Q: The target is a DUF4180 domain-containing protein from bacteria: MKFIIHNLNNTSAIELLTDEKCFQSEQDALDLMANVDYQFNSRKIIVHKENVDENFFNLRTGLAGGILQKFTNYKVRLAIVGDFTNYSSKSFRDFMYESNKNKLIMFLPDLDTALKEFES

The starting binder is a nanobody: ELQLVESGGGLVQAGGSLTVSCAASGDVLNIILMGWSRQAPGKERELVAEILGLRLINYADTVKGRFTISRDNAKNTLYLQMNSLKPEDTAMYYCAARYSRGGEVILHWGQGTQVTVSG

In silico complex, binder last:
């Protein structure tokens, strides 16, 4: 598990670089938040859509809801970056729309968009 | 094997203060979450406060502003400073730790320390 540090105005956003799937469980999310806090004292995390476990995108598993609740509890901001324009599940599209409104957990098209959101 | 030993419980008057401690020993490597939960007679165990990593703290709404959780990593000891205590805070207070070992998540509980608030 490797990280890229993006230095912003008064804070840092931390991009996860991995060849493995992340968010396979709520414990994976806790481990990621703990590592980023420990190593960088940061509460702003970027992950790439292609590295997120496929079960996260199936709302029936409860995985997305459980993981995002952990981010909410610890007030850690998350951006998942990737192409969501062709995602076919209506329930997941509605979930992304509502999540993006609170700006704590965001589904965004690319890294540059995520970095702009974390500067505000 | 991880060991968690709570101490510092006792009887205290309403409005008073008390600090409980949890000393961790044994397999303390890779602990990523430590916290306090409490259980009053006839109720389910509920989260009080927890620390994820070094600085990510979560408090139950019922104790926010009154309780302070802290962790001394050099001593592997978790503390809960409880101020403005109310009779409703009377419970057995349990220390818990989560850690990863060989890709598995293990949740460990201490034996608990009793806090009684009279008032």
């Amino acid at each position: 598990m490797k990280f890229i540090i993006h230095n912003l105005n008064n804070t840092s956003a931390i991009e996860l670089l991995t060849d493995e799937k992340c968010f396979q469980s709520e414990q994976d999310a806790l481990d990621l938040m703990a590592n980023v806090d420990y190593q960088f004292n940061s509460r702003k995390i970027i992950v790439h859509k292609e590295n997120v476990d496929e079960n996260f995108f199936n709302l029936r598993t409860g995985l997305a809801g459980g993981i995002l609740q952990k981010f909410t509890n610890y007030k850690v901001r998350l951006a998942i970056v990737g192409d969501f324009t062709n995602y076919s599940s209506k329930s997941f599209r509605d979930f992304m729309y509502e999540s993006n409104k609170n700006k704590l957990i965001m589904f965004l098209p690319d890294l540059d968009t995520a970095l702009k959101e974390f500067e505000s | 094997e991880l060991q968690l030993v709570e101490s510092g419980g006792g009887l205290v008057q309403a409005g008073g203060s008390l600090t409980v401690s949890c000393a961790a020993s044994g397999d303390v490597l890779n602990i990523i979450l430590m916290g306090w939960s409490r259980q009053a007679p006839g109720k389910e165990r509920e989260l009080v406060a927890e620390i994820l990593g070094l600085r990510l703290i979560n408090y139950a709404d019922t104790v926010k502003g009154r309780f302070t959780i802290s962790r001394d990593n050099a001593k592997n000891t978790l503390y809960l400073q409880m101020n403005s205590l109310k009779p409703e805070d009377t419970a057995m207070y349990y220390c818990a730790a989560r850690y990863s070992r060989g890709g598995e998540v293990i949740l460990h509980w201490g034996q608990g320390t009793q806090v009684t608030v009279s008032g």

Where do they meet?

A: The site is mostly helical, comprising target Gln27, Leu30, Asp31, Met33, Ala34, Asp37, Tyr38, Asn73 and Tyr74, with Asn41, Arg43 and Val76 in loops. The nanobody meets it mainly through CDR2, the second of its three binding loops. Numbering runs sequentially along each chain and follows no antibody scheme. Every structure and binding outcome here is computed rather than measured.

Q: Is the binder's Leu52Tyr variant worth synthesizing if my goal is tighter binding?

A: No, it is predicted to bind far worse. Leu52, in CDR2, nestles against target Leu30, Met33, Ala34 and Tyr74, a largely hydrophobic patch. With tyrosine, the binder cannot be placed reliably, perhaps because a large ring with a polar tip does not fit. The starting design remains the template, the best design so far, on which each variant is built.

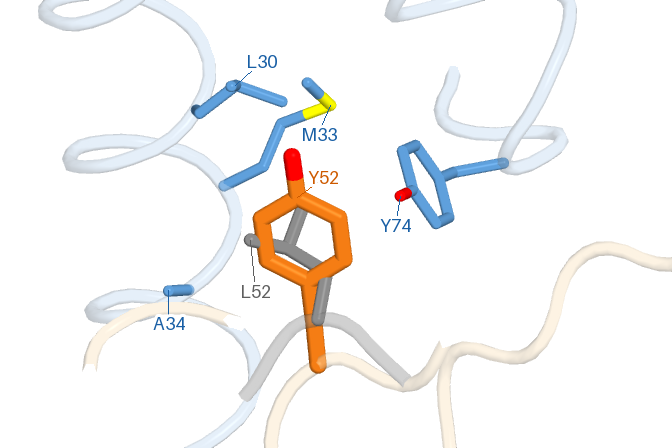
Leu52Tyr laid onto the template's pose, with the old side chain gray, the new one orange, and target Leu30, Met33, Ala34 and Tyr74 blue. Throughout, dashed lines are the polar contacts of just the one model drawn; the description keeps to bonds found in a majority of the models.

Q: How do Arg55Tyr and Ile57Met together affect affinity?

A: Predicted affinity falls sharply. In CDR2, Arg55 forms a salt bridge with target Asp37 and hydrogen bonds with target Asp37, Asn41 and Arg43, some through its backbone. Ile57 only grazes target Tyr74. The variant has no dependable pose. Losing arginine's charge is a plausible cause, though the two mutations cannot be separated.

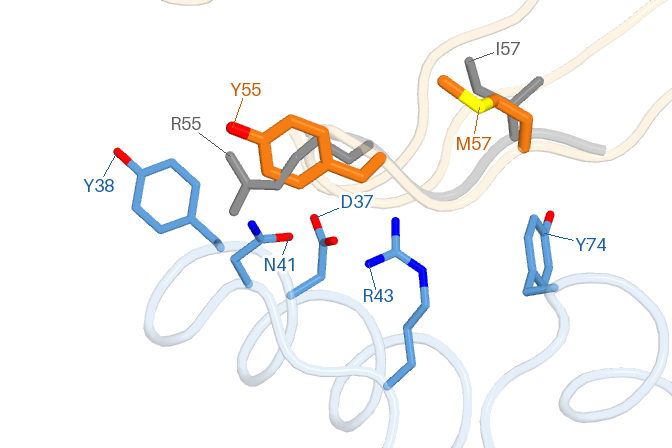
Arg55Tyr and Ile57Met with target Asp37, Tyr38, Asn41, Arg43 and Tyr74.

Q: I need a binder at least as good as the template. Does Gly53Leu with Ser100Ile clear that bar?

A: No, it is predicted to fall far short. Gly53, in CDR2, lightly brushes target Ala34 and Asp37, while Ser100, in CDR3, makes no consistent contact. No convincing complex emerges for the variant. Glycine has no side chain, so leucine may crowd the target helix, but either mutation could contribute.

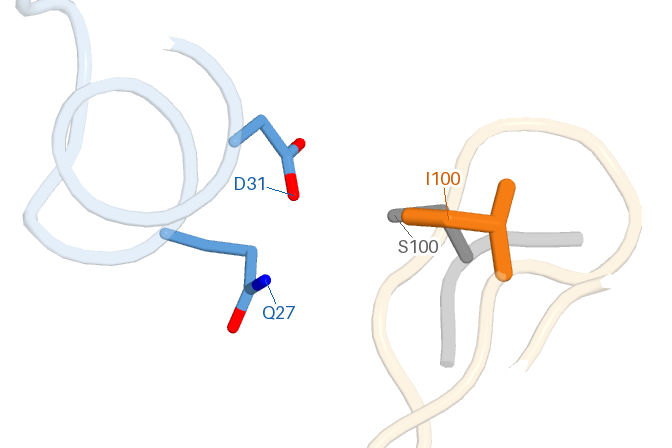
Ser100Ile laid onto the template's pose, with target Gln27 and Asp31.

Q: Characterise the binding outcome of Arg55Tyr with Ser100Tyr.

A: Modelled binding is severely impaired, and the pose is uncertain. Tyrosine at binder position 55 cannot reproduce the salt bridge to target Asp37, whereas Ser100 has no stable contact to lose. Two poor variants now share Arg55Tyr, which casts suspicion on it without isolating it.

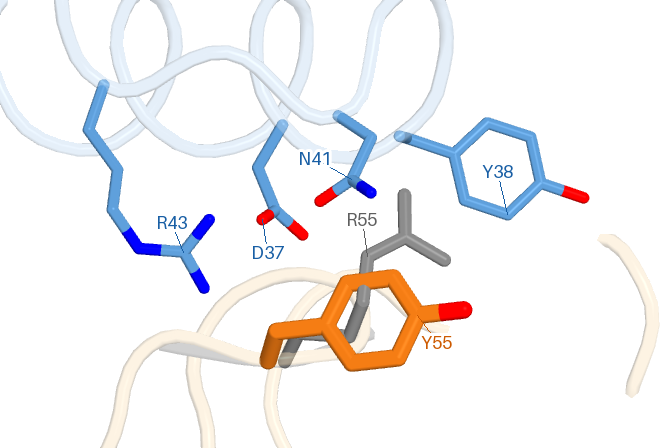
Arg55Tyr with target Asp37, Tyr38, Asn41 and Arg43.

Q: Is the Gly53Phe version a better binder than the template?

A: No, it is expected to be a much poorer one. A bulky ring replaces the glycine that skims target Ala34 and Asp37, and the binder no longer settles into a clear position. This single mutation suggests that CDR2 passes too close to the helix to accommodate it.

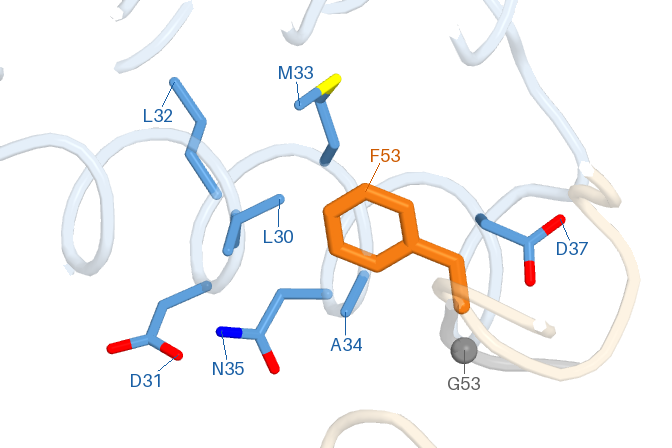
Gly53Phe laid onto the template's pose, with target residues including Met33, Ala34 and Asp37.

Q: Is Leu33Ile with Leu52Phe worth making for tighter binding?

A: No, predicted binding is far worse. Binder Leu33, in CDR1, has only glancing contact with target Tyr74, while binder Leu52 sits against the hydrophobic patch. The variant's geometry is too uncertain to assign new contacts. Phenylalanine is hydrophobic too, but may be too large, although the Leu33Ile change could also matter.

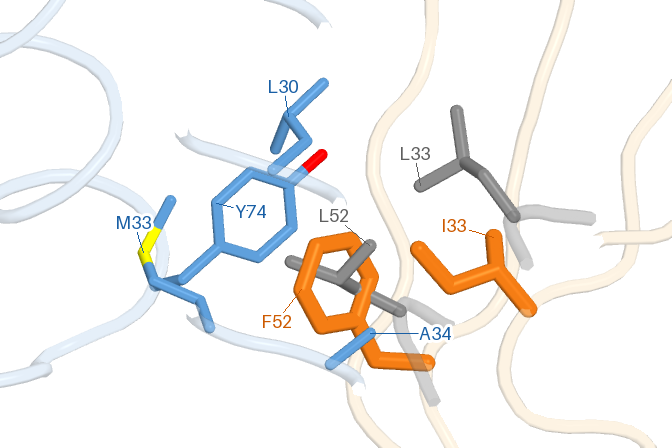
Leu52Phe and Leu33Ile with target Leu30, Met33, Ala34 and Tyr74.

Q: Evaluate the effect of Arg98Gln on affinity.

A: Predicted affinity increases greatly. This CDR3 position just brushes target Gln27 with either side chain, so the contacts do not explain the gain. A shorter, neutral residue might be easier to accommodate at the interface edge, but that is conjecture. Arg98Gln joins the template.

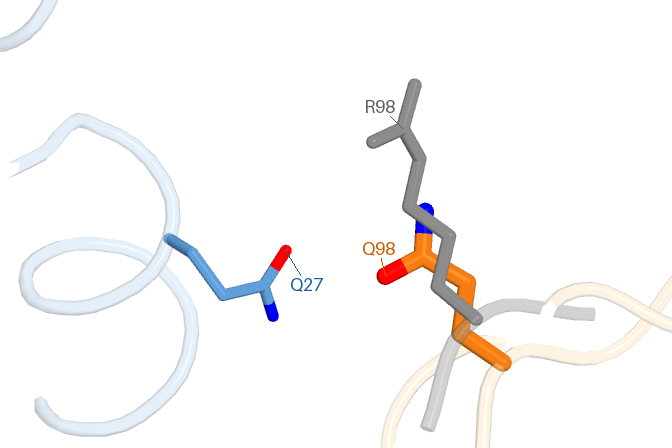
Arg98Gln with target Gln27.

Q: Does Arg55Lys with Leu56Trp at least match this new template?

A: No, its computed binding falls well below it, with no trustworthy pose. Leu56, in CDR2, rests among target Met33, Asp37, Arg43, Tyr74 and Val76, where tryptophan may be too bulky. Lysine keeps the charge of binder Arg55 but lacks the branched guanidinium group that can donate hydrogen bonds to several partners. Either change could be responsible.

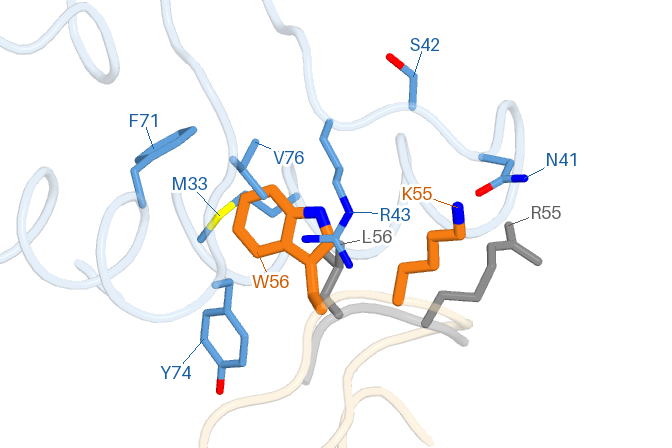
Leu56Trp and Arg55Lys laid onto the template's pose, with target residues including Met33, Asn41, Arg43, Tyr74 and Val76.

Q: What is the binding outcome of Ser100Lys with Val105Thr?

A: Predicted binding improves. Both lie in CDR3. Where serine has no regular partner, Lys100 forms a salt bridge with target Asp31. Thr105 lies against target Gln27 as valine does, offering a similar shape with more polarity. The new charge pair is an appealing explanation, but the gain belongs to the two mutations together, and both enter the template.

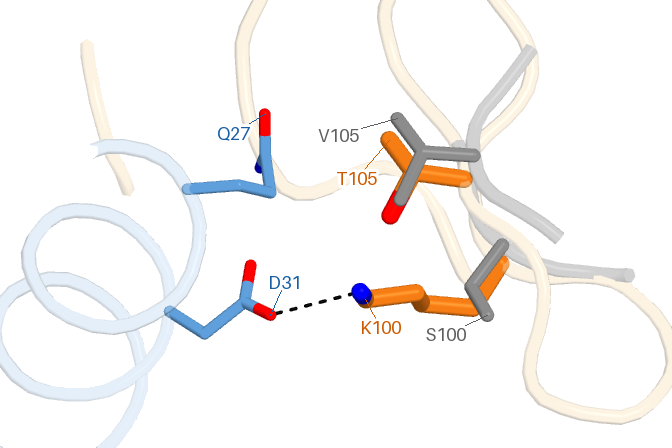
Val105Thr and Ser100Lys with target Gln27 and Asp31.

Q: Does Glu50Phe with Asn58Thr make a better binder than the template?

A: No, it is predicted to be poorer. Glu50, in CDR2, lies against target Tyr74 and hydrogen bonds to it, whereas phenylalanine hardly reaches it. Thr58 keeps asparagine's contacts with target Asn73 and Tyr74 and adds a hydrogen bond to the Asn73 backbone. That addition may not make up for the loss at binder position 50, though neither effect is isolated.

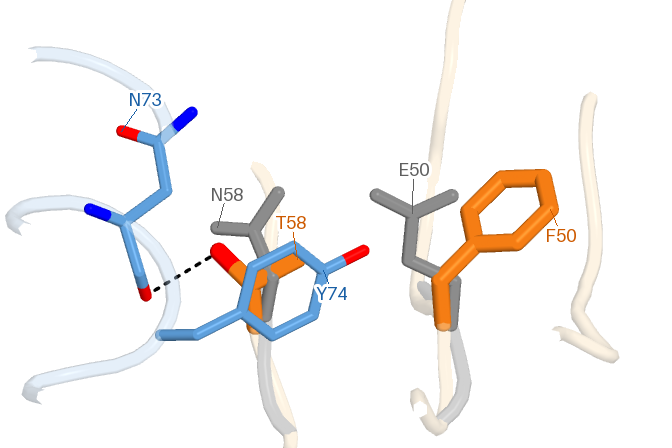
Asn58Thr and Glu50Phe with target Asn73 and Tyr74.

Q: Would Leu54Tyr be worth synthesizing to tighten binding?

A: Probably not; predicted binding is about the same. Either residue at this CDR2 position leans on target Tyr38 and hydrogen bonds through its backbone to target Asp37. The backbone bond needs no particular side chain, and the ring seems to offer no advantage over leucine. The template keeps Leu54.

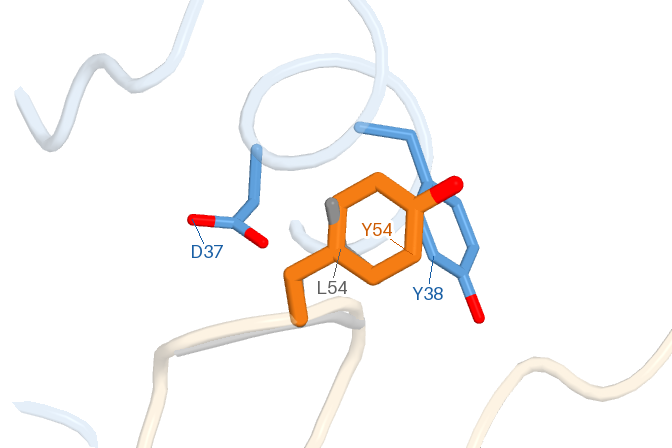
Leu54Tyr with target Asp37 and Tyr38.

Q: What does Leu54Arg do to affinity?

A: Computed affinity decreases. Arginine preserves both contacts, with target Asp37 and Tyr38, and binder Ile31 even gains a backbone hydrogen bond to target Tyr38. However, binder Arg55 loses its packing against target Asp37. An adjacent positive charge may disturb Arg55 in a way that neutral leucine and tyrosine do not.

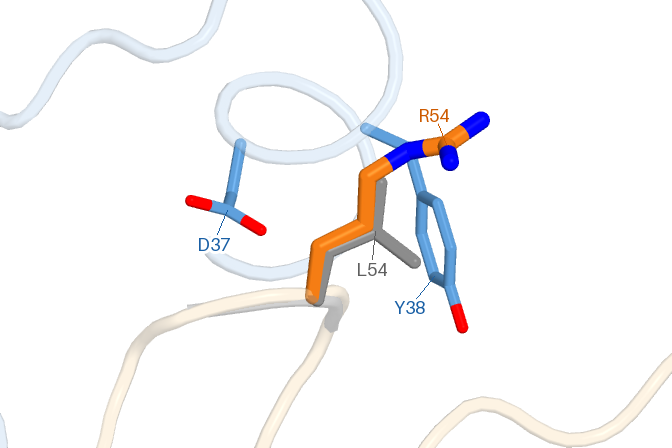
Leu54Arg with target Asp37 and Tyr38.

Q: Is Leu52Phe on its own at least as good as the template?

A: No, it misses that bar by a wide predicted margin. Leucine's fit against target Leu30, Met33, Ala34 and Tyr74 gives way to an unresolved pose. Phenylalanine lacks tyrosine's hydroxyl yet also fares badly, suggesting that the trouble is the ring's size or shape.

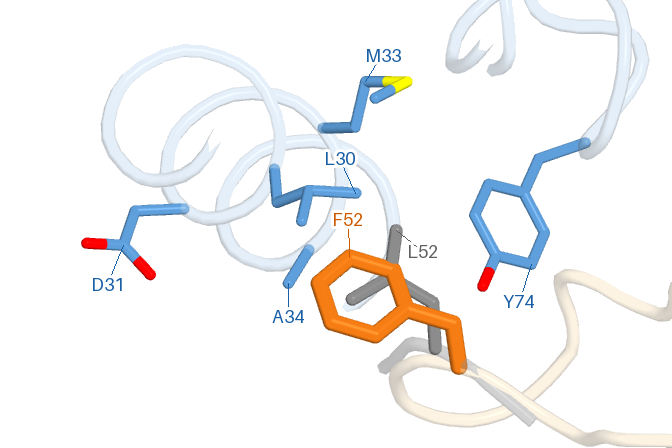
Leu52Phe with target Leu30, Asp31, Met33, Ala34 and Tyr74.

Q: Characterise the outcome of Leu52Ile.

A: Modelled binding is greatly impaired. Isoleucine still meets target Met33 and Tyr74 but loses the packing against target Leu30 and Ala34. It matches leucine in size while branching closer to the backbone, so this patch appears to select for shape as well as hydrophobicity.

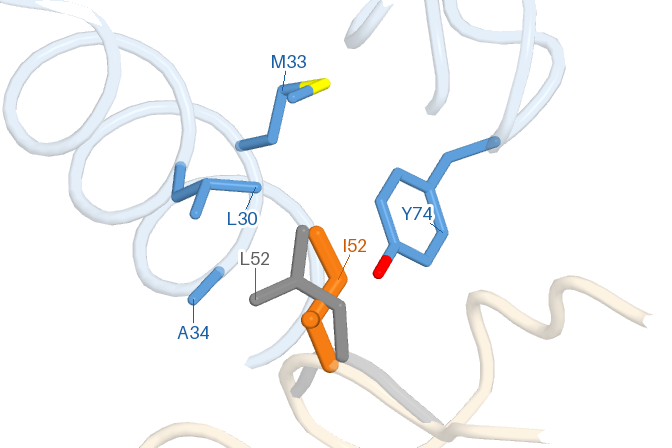
Leu52Ile with target Leu30, Met33, Ala34 and Tyr74.

Q: Does the Gly53Ser version bind better than the template?

A: No, it is expected to bind far worse. Serine presses against target Ala34 and Asp37, which glycine only skims, and hydrogen bonds to Asp37 and the Ala34 backbone. Meanwhile, binder Arg55 comes close to target Arg43, another positive charge. Even a small side chain may shift the loop unfavorably, so extra contacts need not mean a better fit.

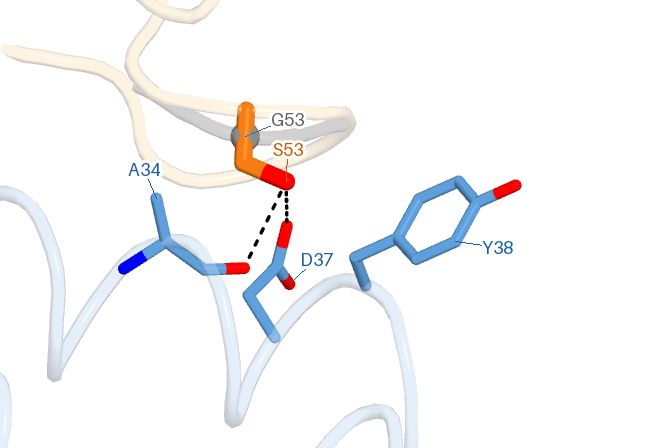
Gly53Ser with target Ala34, Asp37 and Tyr38.

Q: If I want tighter binding, should I synthesize Lys100Tyr?

A: No, it is predicted to bind worse. Tyrosine touches target Asp31 and hydrogen bonds to it, but the salt bridge is gone. This suggests that a positive charge suits that acidic residue better than a neutral ring does. Lys100 stays.

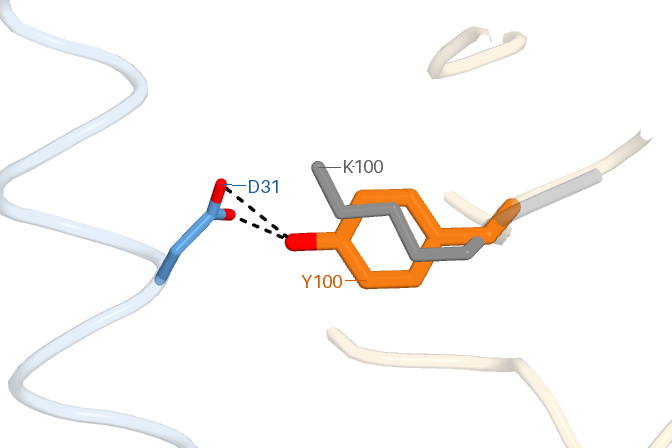
Lys100Tyr with target Asp31.

Q: Evaluate the effect of Asn58Val on affinity.

A: There is no discernible effect on predicted affinity. Valine lies against target Asn73 and Tyr74 just as asparagine does, so the amide appears dispensable at this CDR2 position. The template retains Asn58.

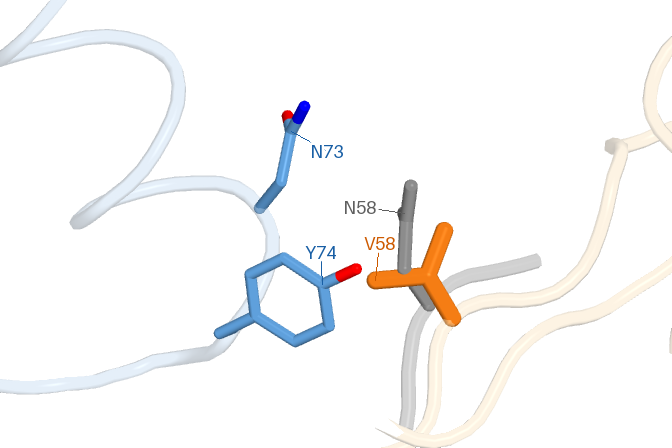
Asn58Val with target Asn73 and Tyr74.

Q: Which design ranks highest overall?

A: The one carrying Arg98Gln, Ser100Lys and Val105Thr, which has a confidently modelled interface and is predicted to bind far better than the start. Its sequence is: ELQLVESGGGLVQAGGSLTVSCAASGDVLNIILMGWSRQAPGKERELVAEILGLRLINYADTVKGRFTISRDNAKNTLYLQMNSLKPEDTAMYYCAAQYKRGGETILHWGQGTQVTVSG

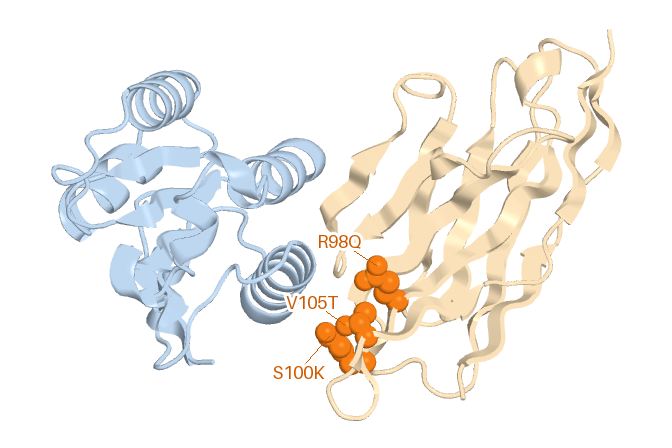
The final complex, with the target pale blue, the binder pale orange, and side chains that differ from the start as orange spheres.

Q: What does this target want from a binder?

A: The predictions favor a closely fitted CDR2. That means Leu52 on the patch formed by target Leu30, Met33, Ala34 and Tyr74, and glycine at binder position 53, beside the helix. They also favor keeping binder Arg55 against target Asp37, binder Leu56 near target Met33 and Val76, and binder Glu50 bonded to target Tyr74, although the evidence for those three comes from paired mutations. Binder position 54 accepts leucine or tyrosine, and position 58 asparagine or valine.

In CDR3, they favor glutamine over arginine at position 98, where it hydrogen bonds to target Gln27 in the final model. They also favor the combination of binder Lys100, supplying a positive charge to target Asp31, and binder Thr105 against target Gln27.

The binder changes they argue against are aromatic rings or isoleucine at 52, added side chains at 53, arginine at 54, and trading the charge at 100 for tyrosine.